Biochemist: The target is the endoribonuclease YbeY from Clostridia: MIEISMETVAPGGLDVEGAIGRAGQFALEQEGQGDAWLSVQVVDDEAIRVLNRDFRALDRPTDVLSFPMEEGAQIAAIPDGFLGDIVISLDKALAQAMEYGHSPVRELSFLTVHGVLHLLGYDHMEPGEAAQMYSRQEEILEKMGVLR

The starting design is a 63-residue minibinder: SRLLRIFLKLFLSFIHFFRRRGIPFYLEDDDILFVDPSQVSPRVRRDANIIYRRFREELRRMQ

Computed backbone of the complex, before any changes:
Amino acid sequence: MIEISMETVAPGGLDVEGAIGRAGQFALEQEGQGDAWLSVQVVDDEAIRVLNRDFRALDRPTDVLSFPMEEGAQIAAIPDGFLGDIVISLDKALAQAMEYGHSPVRELSFLTVHGVLHLLGYDHMEPGEAAQMYSRQEEILEKMGVLR
Amino acid sequence: SRLLRIFLKLFLSFIHFFRRRGIPFYLEDDDILFVDPSQVSPRVRRDANIIYRRFREELRRMQ
């Protein structure tokens, strides 16, 4: 279950909540965690800059942050099923979609899957782990059929 | 305020998690104090305290 809070205004004609909800639930199911739940907050660059500064000591906007409730490989055995929180910058998602030449829906899906894998214990701090995480993200997005 | 809502929601996520897990704690001015800190990983304790402090700061800005 994906609980979504909009803390910024979406462009007309873009179903941000739908894109995030579908991508998040699909990623959970692909990882064998279909009964888990998590929350996503959709914010602007200024808000996520504050979070990035406080939690990463980097005073600049970023695209996604995650706040897991458990660490390491034991996440699959979480008794209450709550994985944690994801925070996504809509500003960054839209800018990155334009820069990469793909739809806002595709970019939102990518960032959501990235956040979910982080909550599930994937890490990208080391090259081998980064390659595994990136490969899994691409595999999930391909299976979703999120194109454009 | 937007920041107040954002920090409040993150704070409530941690608090609800501690309550569901039966992890006893106290809320002081700007600190979450755990009766048994070993029940919570150091990262989760640190993140929860950062969020609580920021929530308190945003609340004080609204007077």
């Amino acid at each position: 279950m994906i609980e979504i809070s909009m803390e910024t205004v979406a462009p007309g004609g873009l179903d941000v909540e739908g894109a995030i909800g579908r991508a998040g639930q699909f990623a959970l199911e692909q990882e064998g965690q279909g009964d888990a739940w998590l929350s996503v907050q959709v914010v602007d660059d200024e808000a996520i800059r504050v979070l990035n500064r406080d939690f990463r000591a980097l005073d600049r906007p970023t695209d996604v942050l995650s706040f897991p409730m458990e660490e390491g490989a034991q996440i699959a055995a979480i008794p209450d099923g709550f994985l944690g929180d994801i925070v996504i910058s809509l500003d960054k998602a839209l800018a990155q979609a334009m820069e990469y030449g793909h739809s806002p829906v595709r970019e939102l899906s990518f960032l959501t899957v990235h956040g979910v894998l982080h909550l599930l214990g994937y890490d990208h701090m080391e090259p081998g782990e980064a390659a595994q995480m990136y490969s899994r993200q691409e595999e999930i997005l391909e299976k979703m059929g999120v194109l454009r | 305020s937007r920041l107040l809502r954002i920090f409040l929601k993150l704070f409530l996520s941690f608090i609800h998690f501690f309550r569901r897990r039966g992890i006893p704690f106290y809320l002081e001015d700007d600190d979450i104090l755990f009766v048994d800190p070993s029940q919570v990983s150091p990262r989760v304790r640190r993140d929860a305290n950062i969020i609580y402090r920021r929530f308190r700061e945003e609340l004080r800005r609204m007077q």

How does it sit?

Structural biologist: All structures and binding effects here come from prediction, not from laboratory measurement. The binder's first helix lays L3, I6, F7, L10, F14 and F17 across the target, from A47, V50 and L51 to F67 and M69. Its R2, R5, K9, R20 and R21 pair with acidic target residues. The second helix rests D47, I50 and I51 against target F55.

Biochemist: What does F17Y do in the first helix?

Structural biologist: Predicted affinity is essentially unchanged. Tyrosine keeps phenylalanine's packing against target M69 and E70, adds contact with F82 and hydrogen bonds to E70. That bond may only replace one with water. The starting sequence remains the working design.

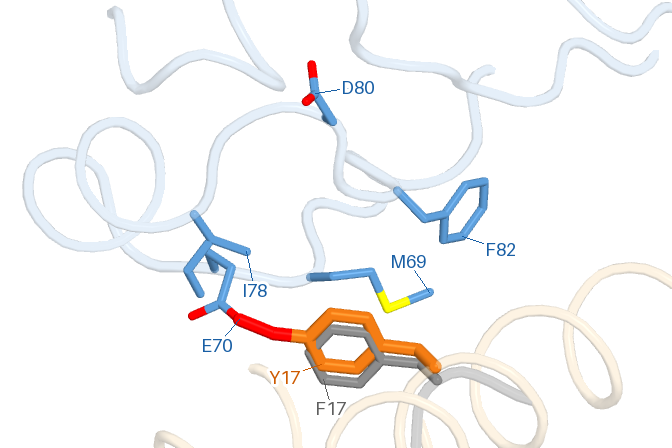
F17Y near target M69, E70 and F82, with the old side chain gray, the new one orange and target residues blue. In every panel, a dashed line is a polar contact in that particular model; the description keeps to bonds found in a majority of the models.

Biochemist: What about R20A/R43I, one swap in each helix?

Structural biologist: Predicted affinity decreases, so the pair is dropped. Binder R20 loses its salt bridge to target D80 and its packing on W37, although binder H16 now reaches both. Isoleucine at 43 removes a positive charge near target R56 and keeps contact with E71, but loses P68. Either swap could be responsible.

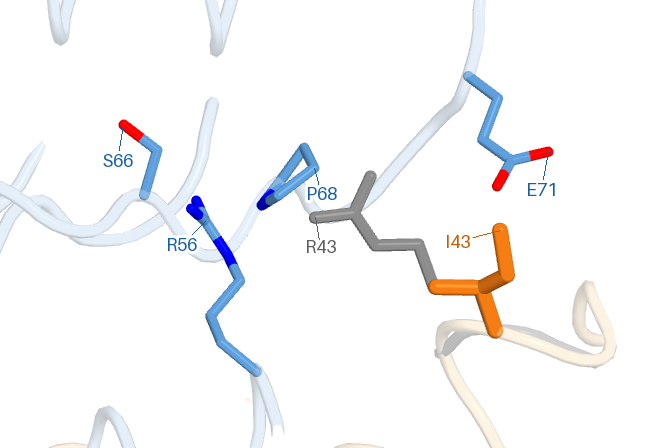
R43I with target R56, S66, P68 and E71.

Biochemist: And L10E, in the middle of the first helix?

Structural biologist: This variant is far less likely to bind, by the model, and is discarded. Leucine packs against target F67 and D85, whereas the glutamate variant has no reliable placement. Presumably it is costly to bury a negative charge between an aromatic ring and another carboxylate.

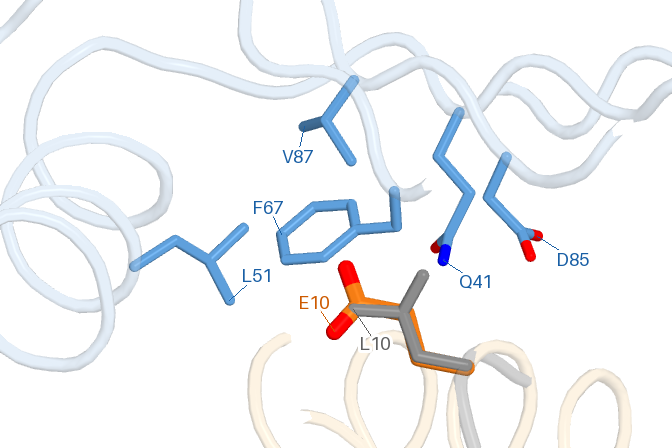
L10E, overlaid on the earlier design's pose, with target L51, F67 and D85.

Biochemist: How does R2H fare, at the start of that helix?

Structural biologist: Predicted affinity stays about level. Arginine forms a salt bridge with target D44, while histidine only grazes E7. A charge pair at the helix tip is probably well solvated and worth little. The working design keeps R2.

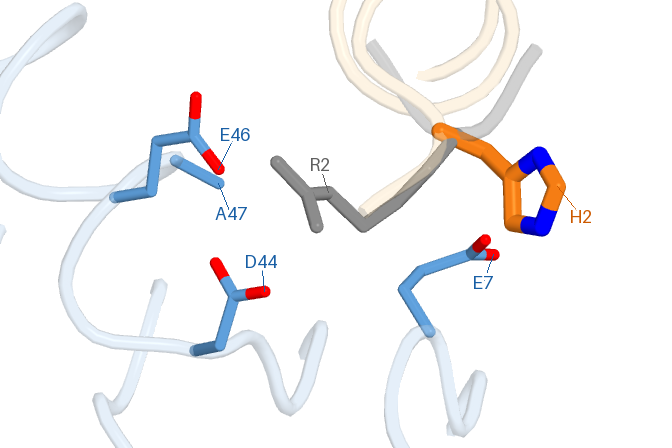
R2H with target E7, D44, E46 and A47.

Biochemist: What happens with R54P in the second helix?

Structural biologist: The model sees little difference in binding, and the swap is not kept. Binder R54 pairs with target D54 but also sits near the positive R53. Proline makes no lasting contact, so attraction and repulsion may vanish together. Elsewhere, binder L3 gains packing on target V50. Proline usually disrupts helices, so I would be cautious about this tolerance.

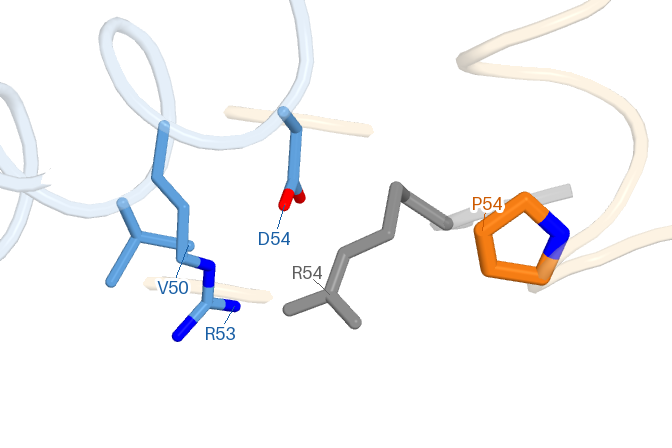
R54P with target V50, R53 and D54.

Biochemist: Back in the first helix, what about S13Y?

Structural biologist: Predicted affinity decreases sharply, and serine stays. It sits against target F82 and hydrogen bonds to D85. With tyrosine, the model cannot place the binder with any certainty. The likely explanation is that the ring is too large for this space.

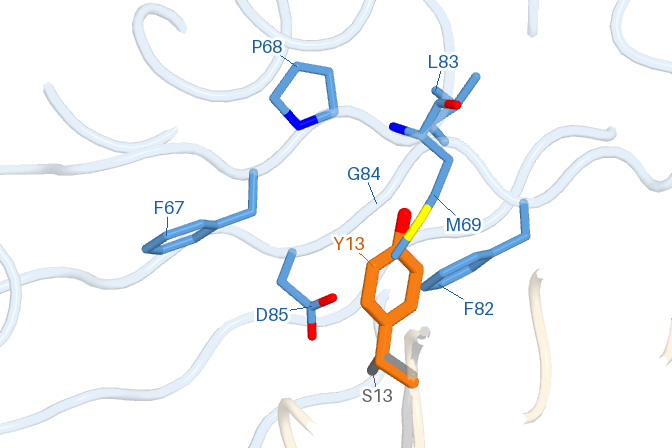
S13Y, overlaid on the earlier design's pose, with target F67, M69, F82 and D85.

Biochemist: And R5A/V44L?

Structural biologist: Binding is predicted to be much the same. In the first helix, alanine gives up R5's salt bridge to target E7 and just brushes E7 and Q41. In the second, leucine packs on target M69 as valine does. Both swaps may be harmless, or they may cancel. Neither is carried forward.

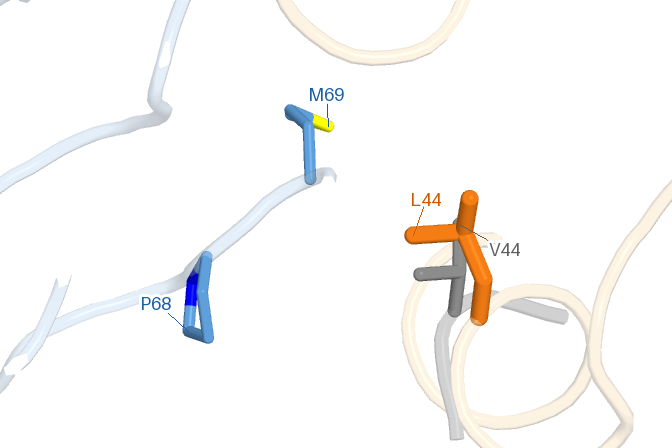
V44L with target P68 and M69.

Biochemist: Does R46Q change anything?

Structural biologist: Predicted affinity holds steady. Neither arginine nor glutamine at this second-helix position makes a persistent contact with the target, so removing the charge probably matters little. The working design is still the starting one.

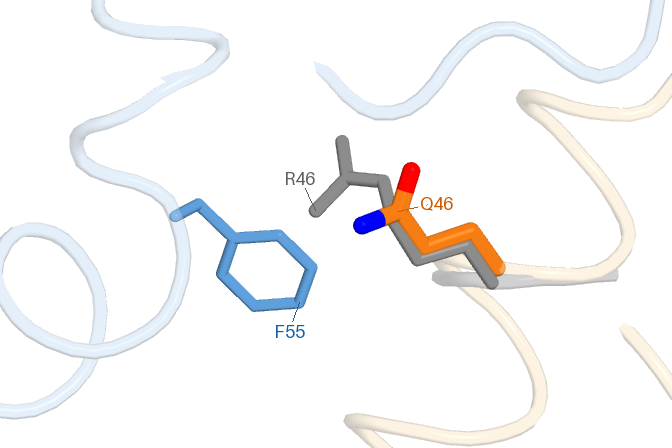
R46Q with target F55.

Biochemist: What about S13N/H16Y, both in the first helix?

Structural biologist: Predicted affinity increases, and this becomes the working design. Asparagine keeps serine's hydrogen bond to target D85 and its contact with F82, and now packs against D85 too. Tyrosine at 16 packs on target W37, where histidine has no consistent partner. A compact polar group beside an acid and an aromatic ring against tryptophan both make chemical sense, but their contributions cannot be separated.

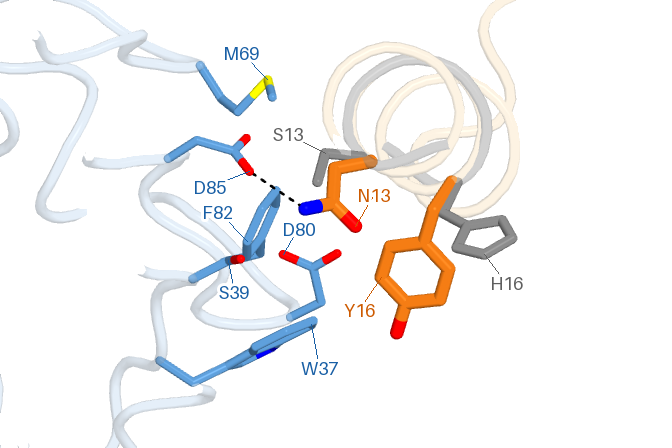
S13N/H16Y with target W37, S39, D80, F82 and D85.

Biochemist: How about S41K, in the loop before the second helix?

Structural biologist: The variant is more likely to bind, by the model, so K41 joins the working design. Serine only skims target E71, and lysine lightly touches E70, E71 and Q74. A positive charge near those glutamates plausibly helps, though no salt bridge appears. Elsewhere, binder L3 gains contact with target V50, binder F7 with target F55, and binder N13 hydrogen bonds to target S39.

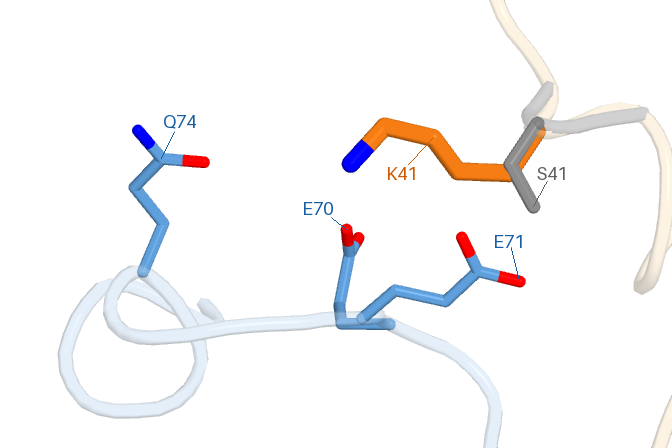
S41K with target E70, E71 and Q74.

Biochemist: And I50L in the second helix?

Structural biologist: Here predicted affinity decreases, and isoleucine is retained. In the working design it packs on target D54 and F55, whereas leucine reaches only F55. Binder F7, F14 and F17 also lose contact with target F55, F67 and F82, respectively. The two side chains are the same size, so the position of the branch may affect how both helices settle.

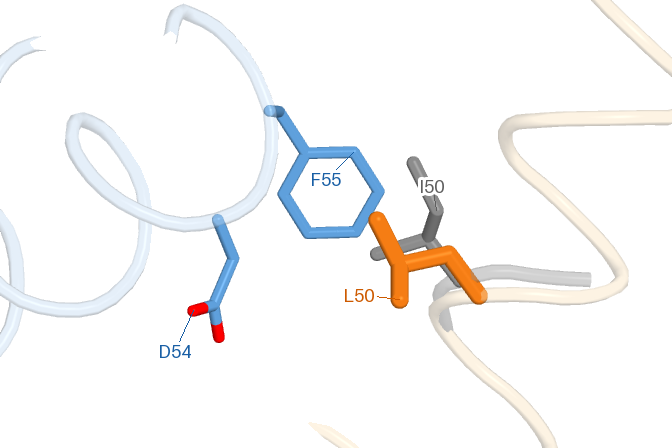
I50L with target D54 and F55.

Biochemist: What does L3F/V44T do?

Structural biologist: By the model, it is much less likely to bind, and we keep neither swap. Phenylalanine retains leucine's contacts with target A47 and V50 and adds E46, but binder F7 loses target V50 and F55. Threonine at 44 gives up valine's packing on target M69 and hardly reaches P68. The larger ring may displace the first helix, or the hydroxyl may suit methionine poorly. The pair cannot tell us which.

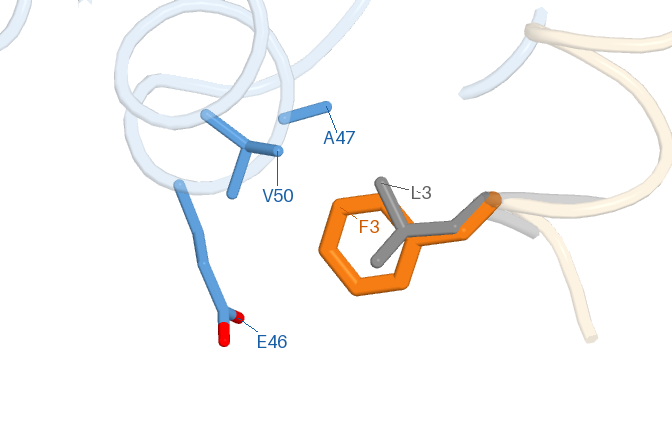
L3F with target E46, A47 and V50.

Biochemist: What about I51A, in the second helix?

Structural biologist: Predicted affinity increases, and A51 enters the working design. Alanine still packs on target F55, as isoleucine does, and now binder L10 reaches that ring too. Binder R5 and Y16 gain packing on target E7 and F82, while a few contacts go, including binder N13's bond to target S39. My inference is that the smaller side chain lets the helices fit more closely around F55.

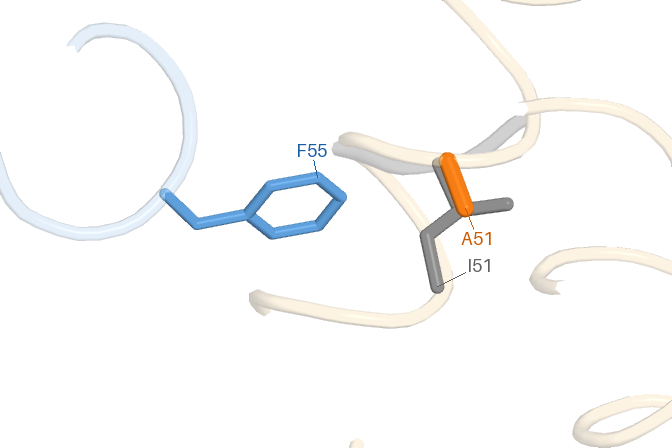
I51A with target F55.

Biochemist: How does R2K compare?

Structural biologist: There is no appreciable shift in predicted affinity, so arginine stays. Lysine preserves the salt bridge to target D44 but loses the packing on A47 that R2 has in this working design. Together with the histidine result, that suggests a permissive position.

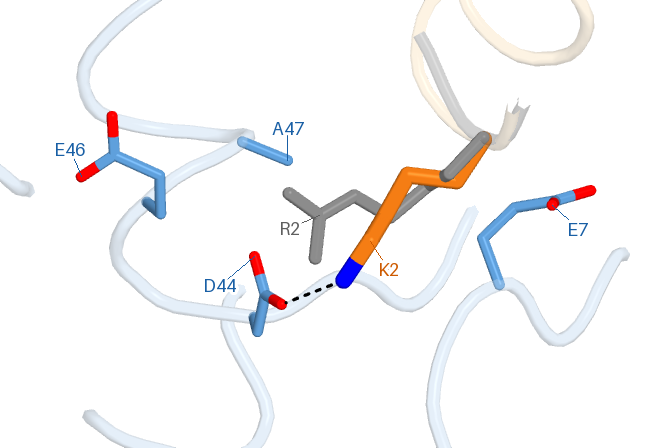
R2K with target E7, D44, E46 and A47.

Biochemist: And R20H?

Structural biologist: The variant is about as likely to bind, by the model, and is not adopted. Arginine packs against target D80 and forms a salt bridge with it, while histidine has no stable target contact. The bridge seems dispensable here, which cautions against blaming position 20 alone for the R20A/R43I result, although the surrounding sequence now differs.

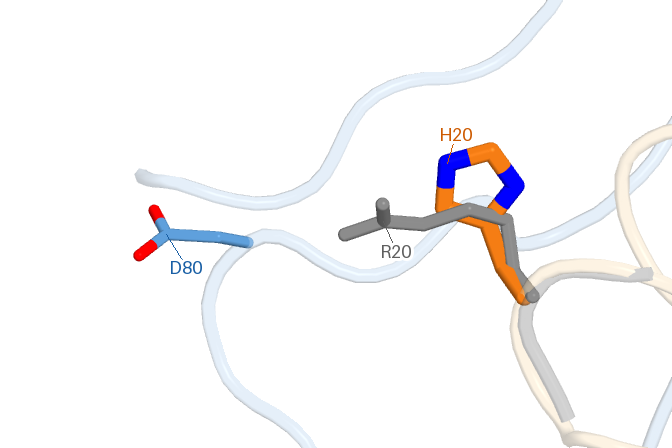
R20H with target D80.

Biochemist: What happens with F17H?

Structural biologist: Predicted affinity scarcely moves, and phenylalanine remains. Histidine keeps the packing on target M69, adds contact with E70, and hydrogen bonds to both E70 and the M69 backbone. As with tyrosine, extra hydrogen bonds bring no evident gain. All the rings tried here cover M69, which may be what counts.

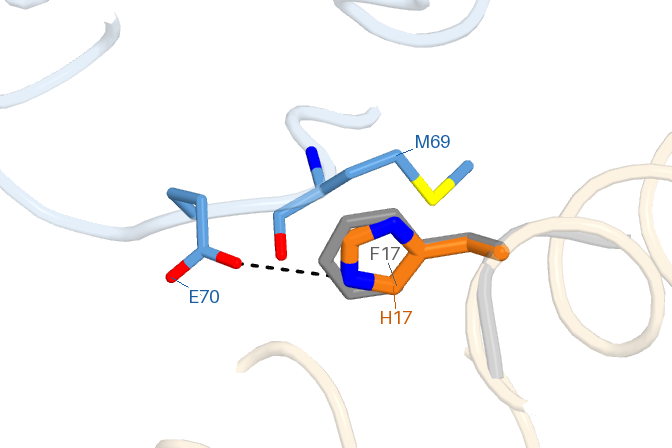
F17H with target M69 and E70.

Biochemist: Which design comes out best overall?

Structural biologist: The one carrying S13N/H16Y/S41K/I51A. Its predicted affinity is far higher than the starting design's, and its interface is modelled with confidence. Its sequence is: SRLLRIFLKLFLNFIYFFRRRGIPFYLEDDDILFVDPSQVKPRVRRDANIAYRRFREELRRMQ

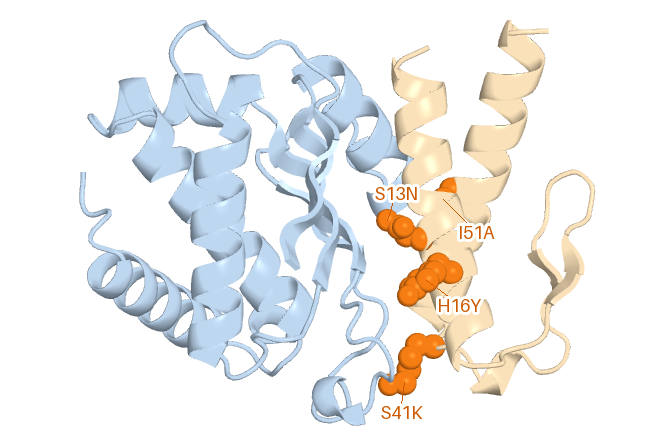
The whole final complex, with the target pale blue, the binder pale orange and side chains that differ from the start as orange spheres.

Biochemist: So what does this target want from a binder?

Structural biologist: The predictions favor a hydrophobic helix face, with binder L3, I6, F7 and L10 covering target A47, V50, L51, F55 and F67. Binder F14, a ring at 17 and an aliphatic residue at 44 lie against target M69. Of these, I6, F7 and F14 are never swapped, so their case rests on contacts alone.

They also favor a compact hydrogen-bonding residue at binder 13 facing target D85, together with tyrosine at 16 against target W37, D80 and F82. Around target F55, the binder does best with isoleucine at 50 and the small alanine at 51. Lysine at binder 41 suits the acidic target loop at E70 and E71, while the arginines at binder 2, 20, 46 and 54 each appear replaceable.

The predictions argue most strongly against an acid at binder 10, a bulky ring at 13 and the L3F/V44T combination, and also against leucine at 50 and R20A/R43I. In these models, a close fit seems to count for more than an extra polar contact at the rim.